An aspartate on a helix of the target, a WGR domain-containing protein from Paenibacillus, sits where two loops of our starting nanobody meet. The structures and binding effects described here all come from prediction, with nothing measured at the bench.

Target sequence: MMTIRHSIACDGSDVLVRETGLRSFEVSIQARINPLGKGNVLETFAGLEEAVAAAEHFCKLHAAAKEQGYHLEEGYFVKVDKPKHHVGRLLQERKSPDDLAALLLAQI

Starting nanobody: QVQLVESGGGLVQPGGSLRLSCAASGFTLSNYSMYWVRQAPGKGPEWLSHMNSSPGTVKYTDSVKGRFTISRDNAKNTLYLQMNSLKPDDTAVYYCVALDRLKGFKLYWGQGTQVTVSS

Predicted starting complex, target first:
């Protein structure tokens, strides 16, 4: 069973950092009202500090995307008639909420 | 009450210049990330440029880089877009947008100002 190393509350969901092996830390999101449901894996990191920072950063990105009418679906920010944005990639590239807002303001 | 009011639009010939202004009230402009976005008839919005509150990073979309310049005057609480070498394809409604990073990343839009580039 994976070991939970960190948990952050994000607008009705929990963002979890799970240690899944040596130098393997999974960041995932799980709805609080459905705690036994499948979570969405966002990205895996080699370091705990890096994974915790990514989990905290995700909450900001999620809030910015939600304000623009995007929702999270299978590790992507998605909106009808708009390009998908892979969350794991956004976290690895350390995109700021400002940079994300610019991407989401672009037309298809 | 947060307000953004654009001005400075109008009719201009190709190759001409315009400076758009965006007067902000109800917040301190330097505390927000500020954006210029345009929307041509029958098209979706296009991000043009933005500047962060600090350290003042400025970015441009490729189609306007070298022709458009974003700036701000904190004393006047006003954002500017200097547009040079205007082309017919620049015809659009231009919007000023503010990102509130402190209150849930809410976006505040101005009413827009029309820019028409035509002979």
């Amino acid at each position: 069973m994976m070991t939970i190393r960190h948990s952050i509350a994000c607008d009705g969901s929990d963002v979890l950092v799970r240690e899944t092996g040596l130098r393997s830390f999974e960041v995932s999101i799980q709805a609080r009202i459905n705690p036994l449901g499948k979570g969405n894996v966002l990205e895996t990191f080699a370091g705990l500090e890096e994974a915790v920072a990514a989990a905290e950063h995700f909450c900001k990105l999620h809030a910015a995307a939600k304000e623009q009418g995007y929702h999270l679906e299978e590790g992507y920010f998605v909106k009808v008639d708009k390009p998908k944005h892979h969350v794991g990639r956004l976290l690895q590239e350390r995109k700021s909420p400002d940079d994300l807002a610019a991407l989401l303001l672009a037309q298809i | 009450q947060v307000q953004l009011v654009e001005s400075g639009g109008g009719l201009v010939q190709p190759g001409g210049s315009l400076r758009l202004s965006c007067a902000a009230s109800g917040f301190t402009l330097s505390n927000y990330s500020m954006y210029w976005v345009r929307q041509a008839p029958g098209k979706g919005p296009e991000w043009l440029s933005h500047m962060n509150s600090s350290p003042g990073t400025v970015k441009y979309t490729d189609s306007v880089k070298g022709r458009f310049t974003i700036s701000r005057d904190n004393a006047k609480n006003t954002l500017y877009l200097q547009m040079n070498s205007l082309k017919p394809d620049d015809t659009a409604v231009y919007y000023c947008v503010a990102l509130d990073r402190l209150k849930g990343f809410k976006l505040y839009w101005g009413q827009g100002t029309q820019v028409t580039v035509s002979s």

That aspartate is Asp98. Numbering runs sequentially along each chain, without an antibody scheme. Every change is made to the nanobody, and each variant is compared with the incumbent, the best design so far.

Problem: In CDR1, Ser33 hydrogen-bonds to target Asp98. In CDR3, Phe105 rests against target Lys60, Ala63, Ala64 and Pro97. Would Ser33Asp with Phe105Tyr be expected to raise or lower binding?

Solution: It is predicted to lower it sharply, and no reliable complex emerges. Charge repulsion at Asp98 or a hydroxyl in a largely nonpolar patch could be responsible.

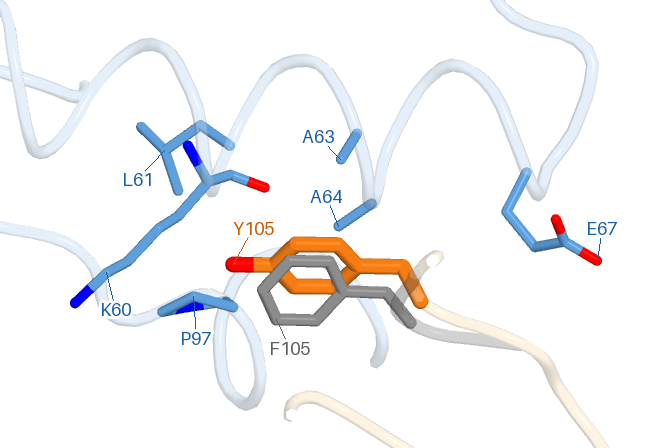
Phe105Tyr overlaid on the earlier pose near target Lys60, Ala63, Ala64 and Pro97, with the old side chain gray, the new one orange and target residues blue. These views use one predicted model apiece and draw its polar contacts as dashes; the text follows the consensus of the predictions, so the two can differ.

Problem: Lys106 in CDR3 lies against target Glu67. Is Lys106Arg predicted to be a stronger binder, a weaker binder or no different?

Solution: Much weaker, by prediction, with no dependable placement. The charge is preserved, so arginine's broader tip may be the trouble.

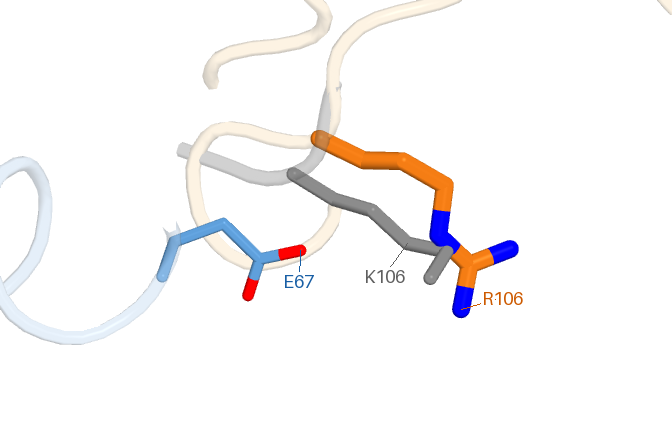
Lys106Arg beside target Glu67.

Problem: Tyr35 in CDR1 hydrogen-bonds to the target's Asp98 backbone and covers its Ala101, Ala102 and Leu105. Does Tyr35Thr retain less predicted affinity than the incumbent?

Solution: Yes, far less is predicted, and the docking becomes uncertain. Threonine is probably too short to reach the backbone or cover that helix face.

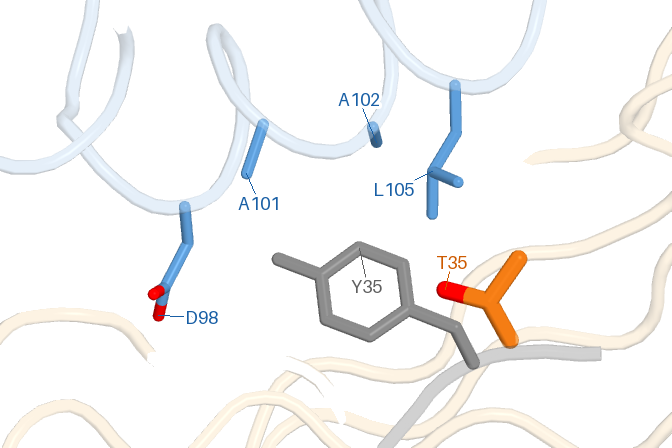
Tyr35Thr with target Asp98, Ala101, Ala102 and Leu105.

Problem: Leu99 in CDR3 leans on target Asp98. Would Leu99Met be expected to raise or lower binding?

Solution: It is predicted to raise it substantially, making this the new incumbent. Methionine keeps that contact, while nanobody Lys59 settles against target Asp99 and nanobody Leu107 gains a backbone hydrogen bond to target Glu67. A flexible, unbranched side chain may let the surrounding loops seat better.

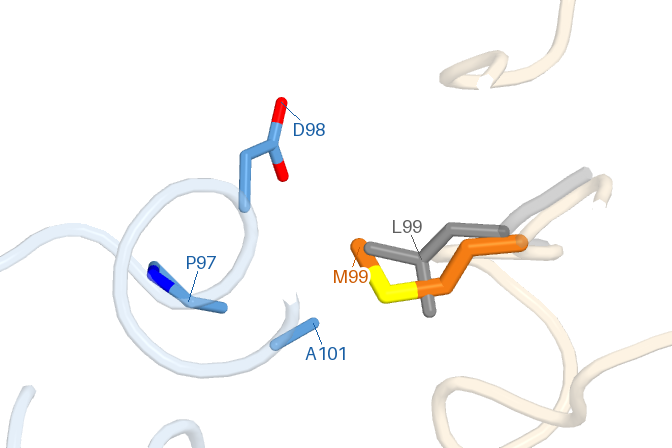
Leu99Met near target Pro97, Asp98 and Ala101.

Problem: In CDR3, Gly104 grazes target Ala63 and Glu67, Phe105 covers the patch around target Ala64, and Lys106 meets target Glu67. Is Gly104Leu with Phe105Val and Lys106Asn predicted to be stronger, weaker or no different?

Solution: Much weaker in the model, with no credible arrangement. Losing the ring and shortening the lysine are both plausible causes.

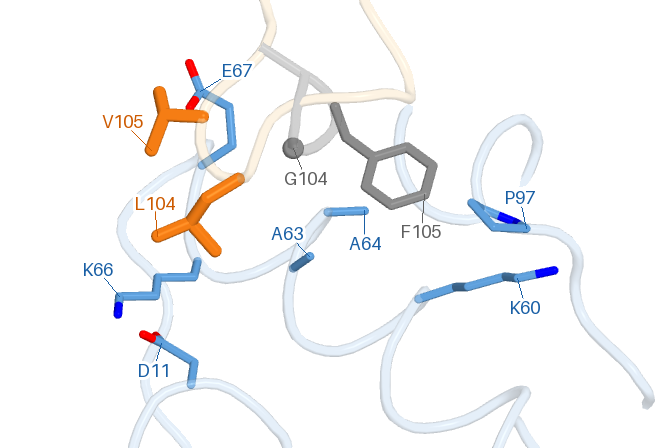
Phe105Val and Gly104Leu overlaid on the earlier pose near target Lys60, Ala63, Ala64 and Glu67.

Problem: Leu107 in CDR3 touches target Gln68 and bonds to target Glu67 through its backbone. Does Leu107Pro retain less modelled affinity?

Solution: Yes, far less is expected, and the complex is unresolved. Proline has no amide hydrogen and restricts the backbone, either of which could disrupt that bond.

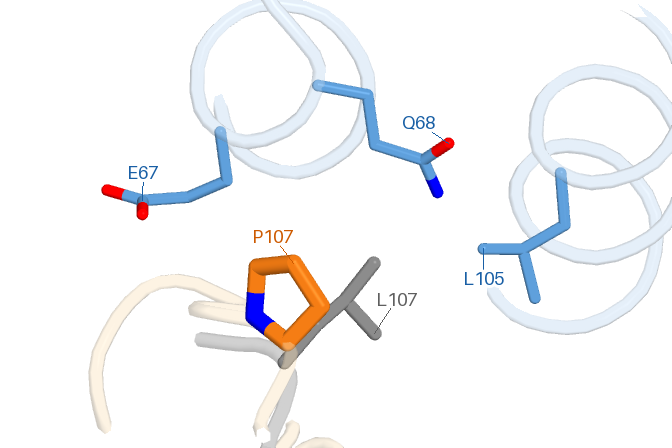
Leu107Pro with target Glu67, Gln68 and Leu105.

Problem: Tyr35 bonds to the target's Asp98 backbone, CDR3's Arg101 forms a salt bridge with the same residue, and Lys106 meets target Glu67. Would Tyr35Asn, Arg101Asn and Lys106Arg together be expected to raise or lower binding?

Solution: They are predicted to lower it greatly, leaving no trustworthy pose. Lys106Arg is already costly alone, so this says little about the asparagines.

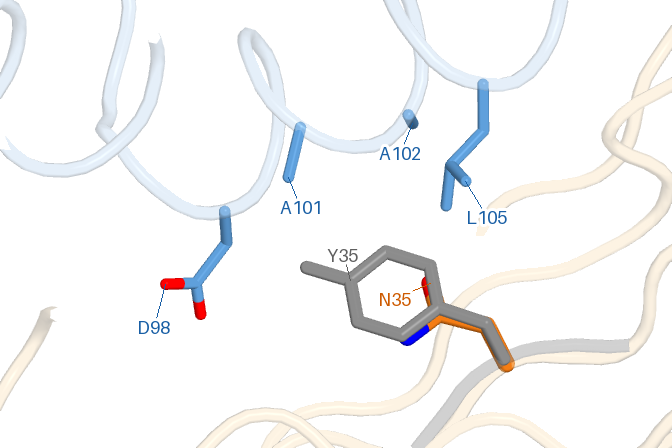
Tyr35Asn overlaid on the earlier pose by target Asp98, Ala101, Ala102 and Leu105.

Problem: Ser33 bonds to target Asp98, Lys59 in CDR2 forms a salt bridge with target Asp99, and Gly104 skims target Ala63 and Glu67. Is Ser33Leu with Lys59Leu and Gly104Arg predicted to be stronger, weaker or no different?

Solution: Much weaker, as computed, with no settled binding mode. The leucines probably deprive the aspartates of polar partners, though no single change can be blamed.

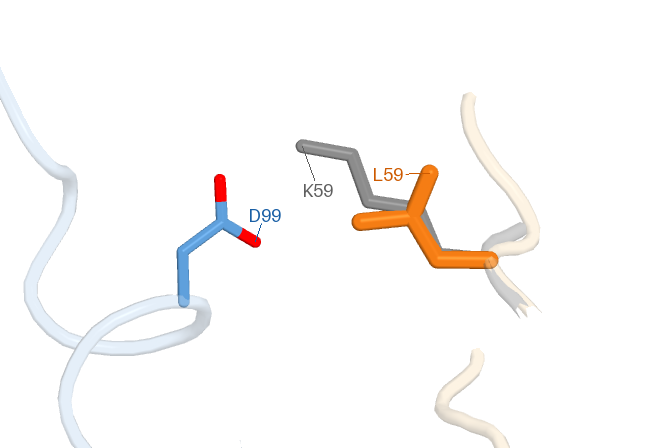
Lys59Leu overlaid on the earlier pose beside target Asp99.

Problem: With Ser33 bonded to target Asp98 and Gly104 at the fringe near target Ala63 and Glu67, does Ser33Thr with Gly104Lys retain less computed affinity?

Solution: No, it is predicted to hold more, and it becomes the incumbent. Threonine keeps the hydrogen bond and also nestles against target Asp98, while Lys104 remains peripheral. Nanobody Met99 reaches target Ala101, though nanobody Asn52 loses its packing against Asp98. Threonine's extra methyl may improve the fit, but the pair shares the credit.

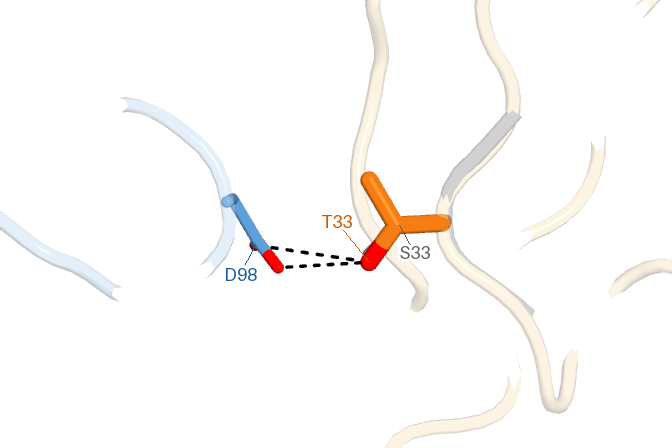
Ser33Thr beside target Asp98.

Problem: Lys106 still rests on target Glu67. Would Lys106Pro be expected to raise or lower binding?

Solution: It is predicted to lower it steeply, with no convincing complex. Since arginine also fares poorly, lysine's slender, flexible shape seems to matter here.

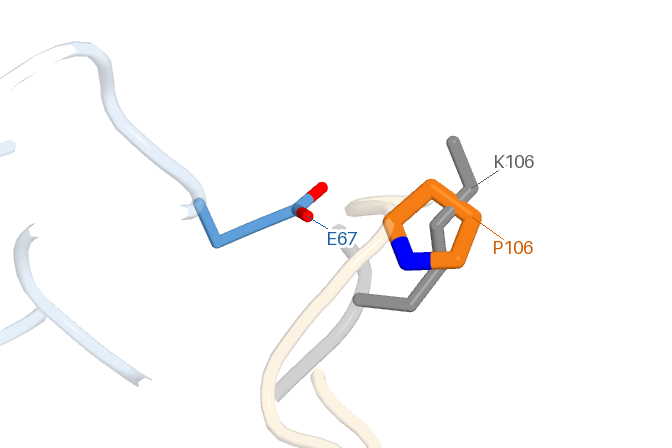
Lys106Pro overlaid on the earlier pose by target Glu67.

Problem: Thr33 both touches and hydrogen-bonds to target Asp98. Is Thr33Asp predicted to be stronger, weaker or no different?

Solution: Much weaker, by prediction, and the nanobody cannot be reliably placed. A hydroxyl donor gives way to a carboxylate, which probably repels the target's own.

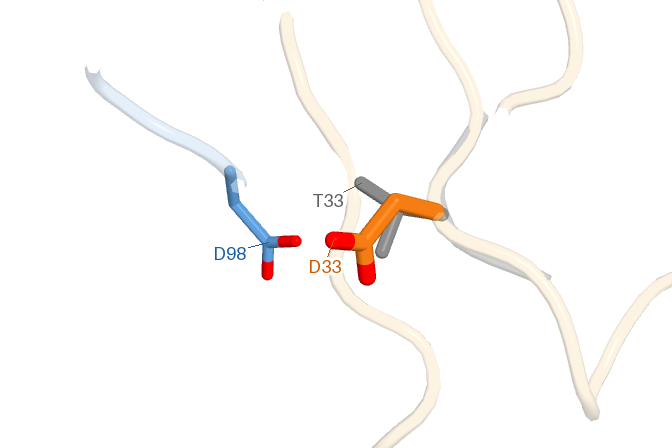
Thr33Asp overlaid on the earlier pose by target Asp98.

Problem: Thr33 and Lys59 engage target Asp98 and Asp99, respectively. Does Thr33Arg with Lys59Tyr retain less predicted affinity?

Solution: Yes, far less in the model, with the docking in doubt. Arginine may be too bulky despite its complementary charge, and tyrosine cannot form lysine's salt bridge.

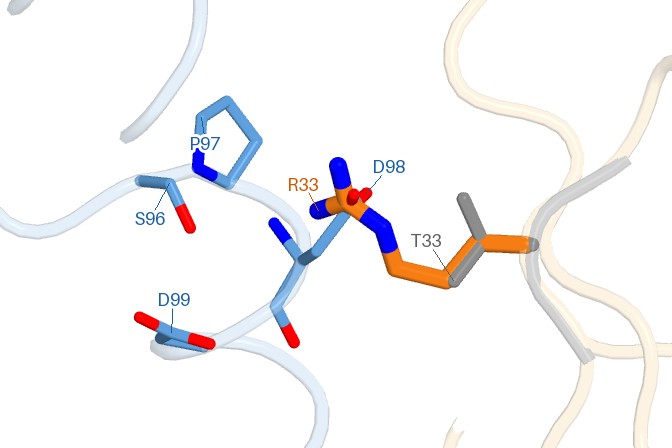
Thr33Arg overlaid on the earlier pose near target Pro97, Asp98 and Asp99.

Problem: Lys59 pairs with target Asp99, while Lys104 only brushes target Ala63 and Glu67. Would Lys59Phe with Lys104Thr be expected to raise or lower binding?

Solution: Lower it, by prediction. Phe59 hardly reaches target Asp99, Thr104 just grazes target Glu67, and nanobody Leu107 loses its backbone bond. The missing salt bridge is a plausible cause, though it is not isolated.

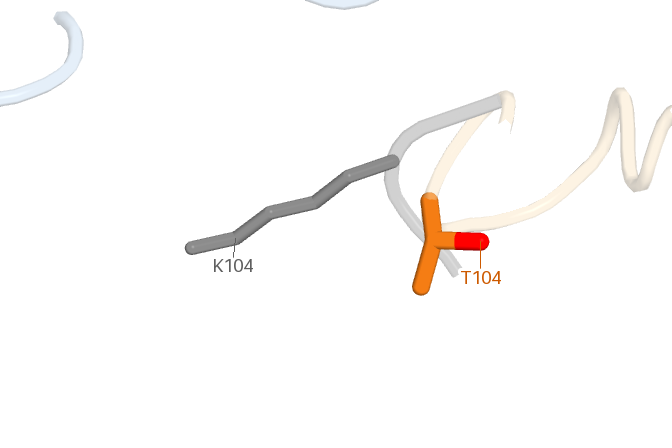
Lys104Thr, with no target residue near enough to draw.

Problem: Arg101 forms a salt bridge with target Asp98, while Thr57 in CDR2 and Leu102 in CDR3 make no lasting contact. Is Thr57Ser with Arg101His and Leu102Ala predicted to be stronger, weaker or no different?

Solution: Stronger, as computed, so all three carry forward. His101 hydrogen-bonds to target Asp98, while Ser57 and Ala102 stay clear of the target. The salt bridge appears dispensable, but the contacts do not explain the gain.

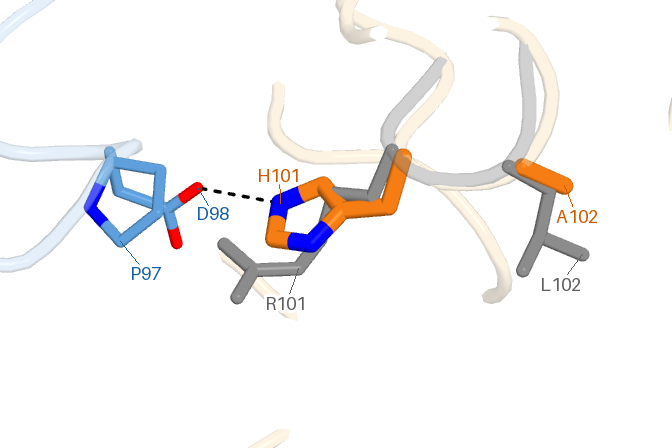
Arg101His and Leu102Ala near target Pro97 and Asp98.

Problem: Tyr35, His101 and CDR2's Asn52 all hydrogen-bond to target Asp98. Does Tyr35Thr with Asn52Thr and His101Tyr retain less modelled affinity?

Solution: Yes, far less is expected, and no clear pose emerges. Tyr35Thr, damaging by itself, could account for this.

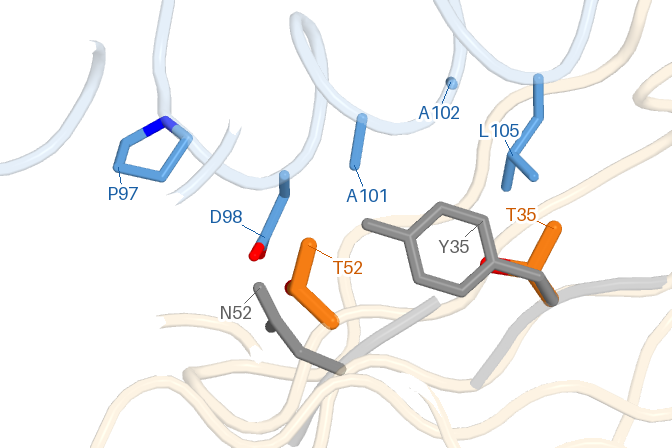
Tyr35Thr and Asn52Thr overlaid on the earlier pose near target Asp98, Ala101, Ala102 and Leu105.

Problem: Phe105, Lys106 and Leu107 follow the target helix from Lys60 to Gln68. Would Phe105Ile, Lys106Ser and Leu107Phe together be expected to raise or lower binding?

Solution: They are predicted to lower it drastically, with no dependable complex. Reshaping three adjacent side chains probably spoils the loop's fit along the helix.

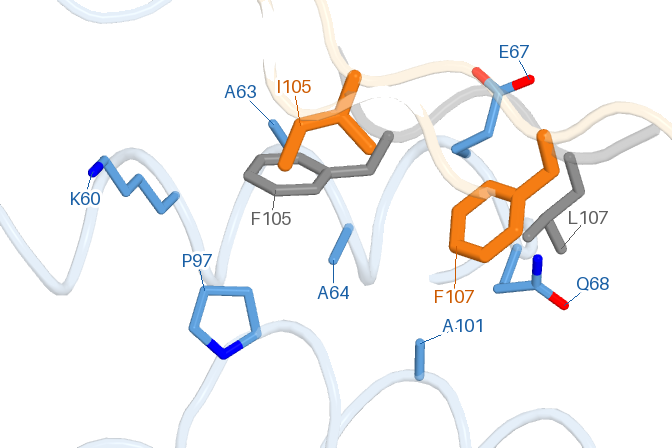
Phe105Ile and Leu107Phe near target Lys60, Ala64, Glu67, Gln68 and Pro97.

Problem: Tyr35 covers target Ala101, Ala102 and Leu105, Lys59 pairs with target Asp99, and Lys106 meets target Glu67. Is Tyr35Leu with Lys59Arg and Lys106Pro predicted to be stronger, weaker or no different?

Solution: Much weaker, by prediction, with no reliable arrangement. Lys106Pro alone does as much, leaving the other changes hard to judge.

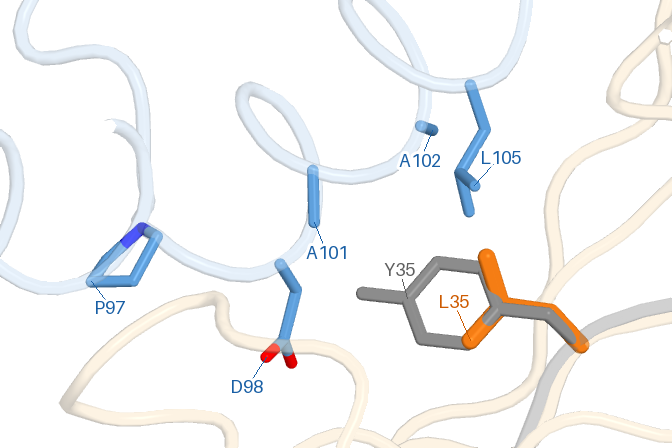
Tyr35Leu overlaid on the earlier pose by target Asp98, Ala101, Ala102 and Leu105.

The best design carries Ser33Thr, Thr57Ser, Leu99Met, Arg101His, Leu102Ala and Gly104Lys. It is predicted to bind far better than the start, with a confidently modelled interface.

Final sequence: QVQLVESGGGLVQPGGSLRLSCAASGFTLSNYTMYWVRQAPGKGPEWLSHMNSSPGSVKYTDSVKGRFTISRDNAKNTLYLQMNSLKPDDTAVYYCVAMDHAKKFKLYWGQGTQVTVSS

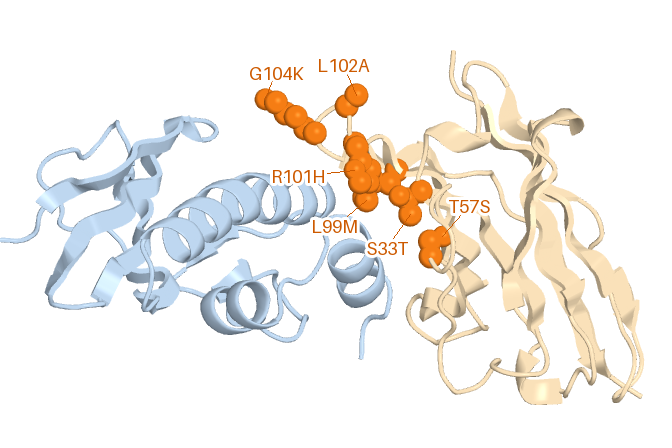
The final complex, with the target pale blue, the nanobody pale orange and the changed side chains as orange spheres.

The predictions favor surrounding target Asp98 with hydrogen-bonding side chains, here the nanobody's Thr33, Tyr35, Asn52 and His101, with flexible Met99 alongside. Target Asp99 is served by nanobody Lys59 and His50. The target's nonpolar face around Ala102 and Leu105 suits Tyr35 and the framework's Val37, Trp47 and Trp109. Along the other helix, every improved design keeps Phe105 over the target's alanines, Lys106 against its Glu67, and Leu107 with its backbone free to bond.

In the nanobody, the predictions argue against aspartate at 33, threonine at 35, arginine or proline at 106, and proline at 107. Replacing Lys59 or Phe105 also looks risky, although neither is tested alone.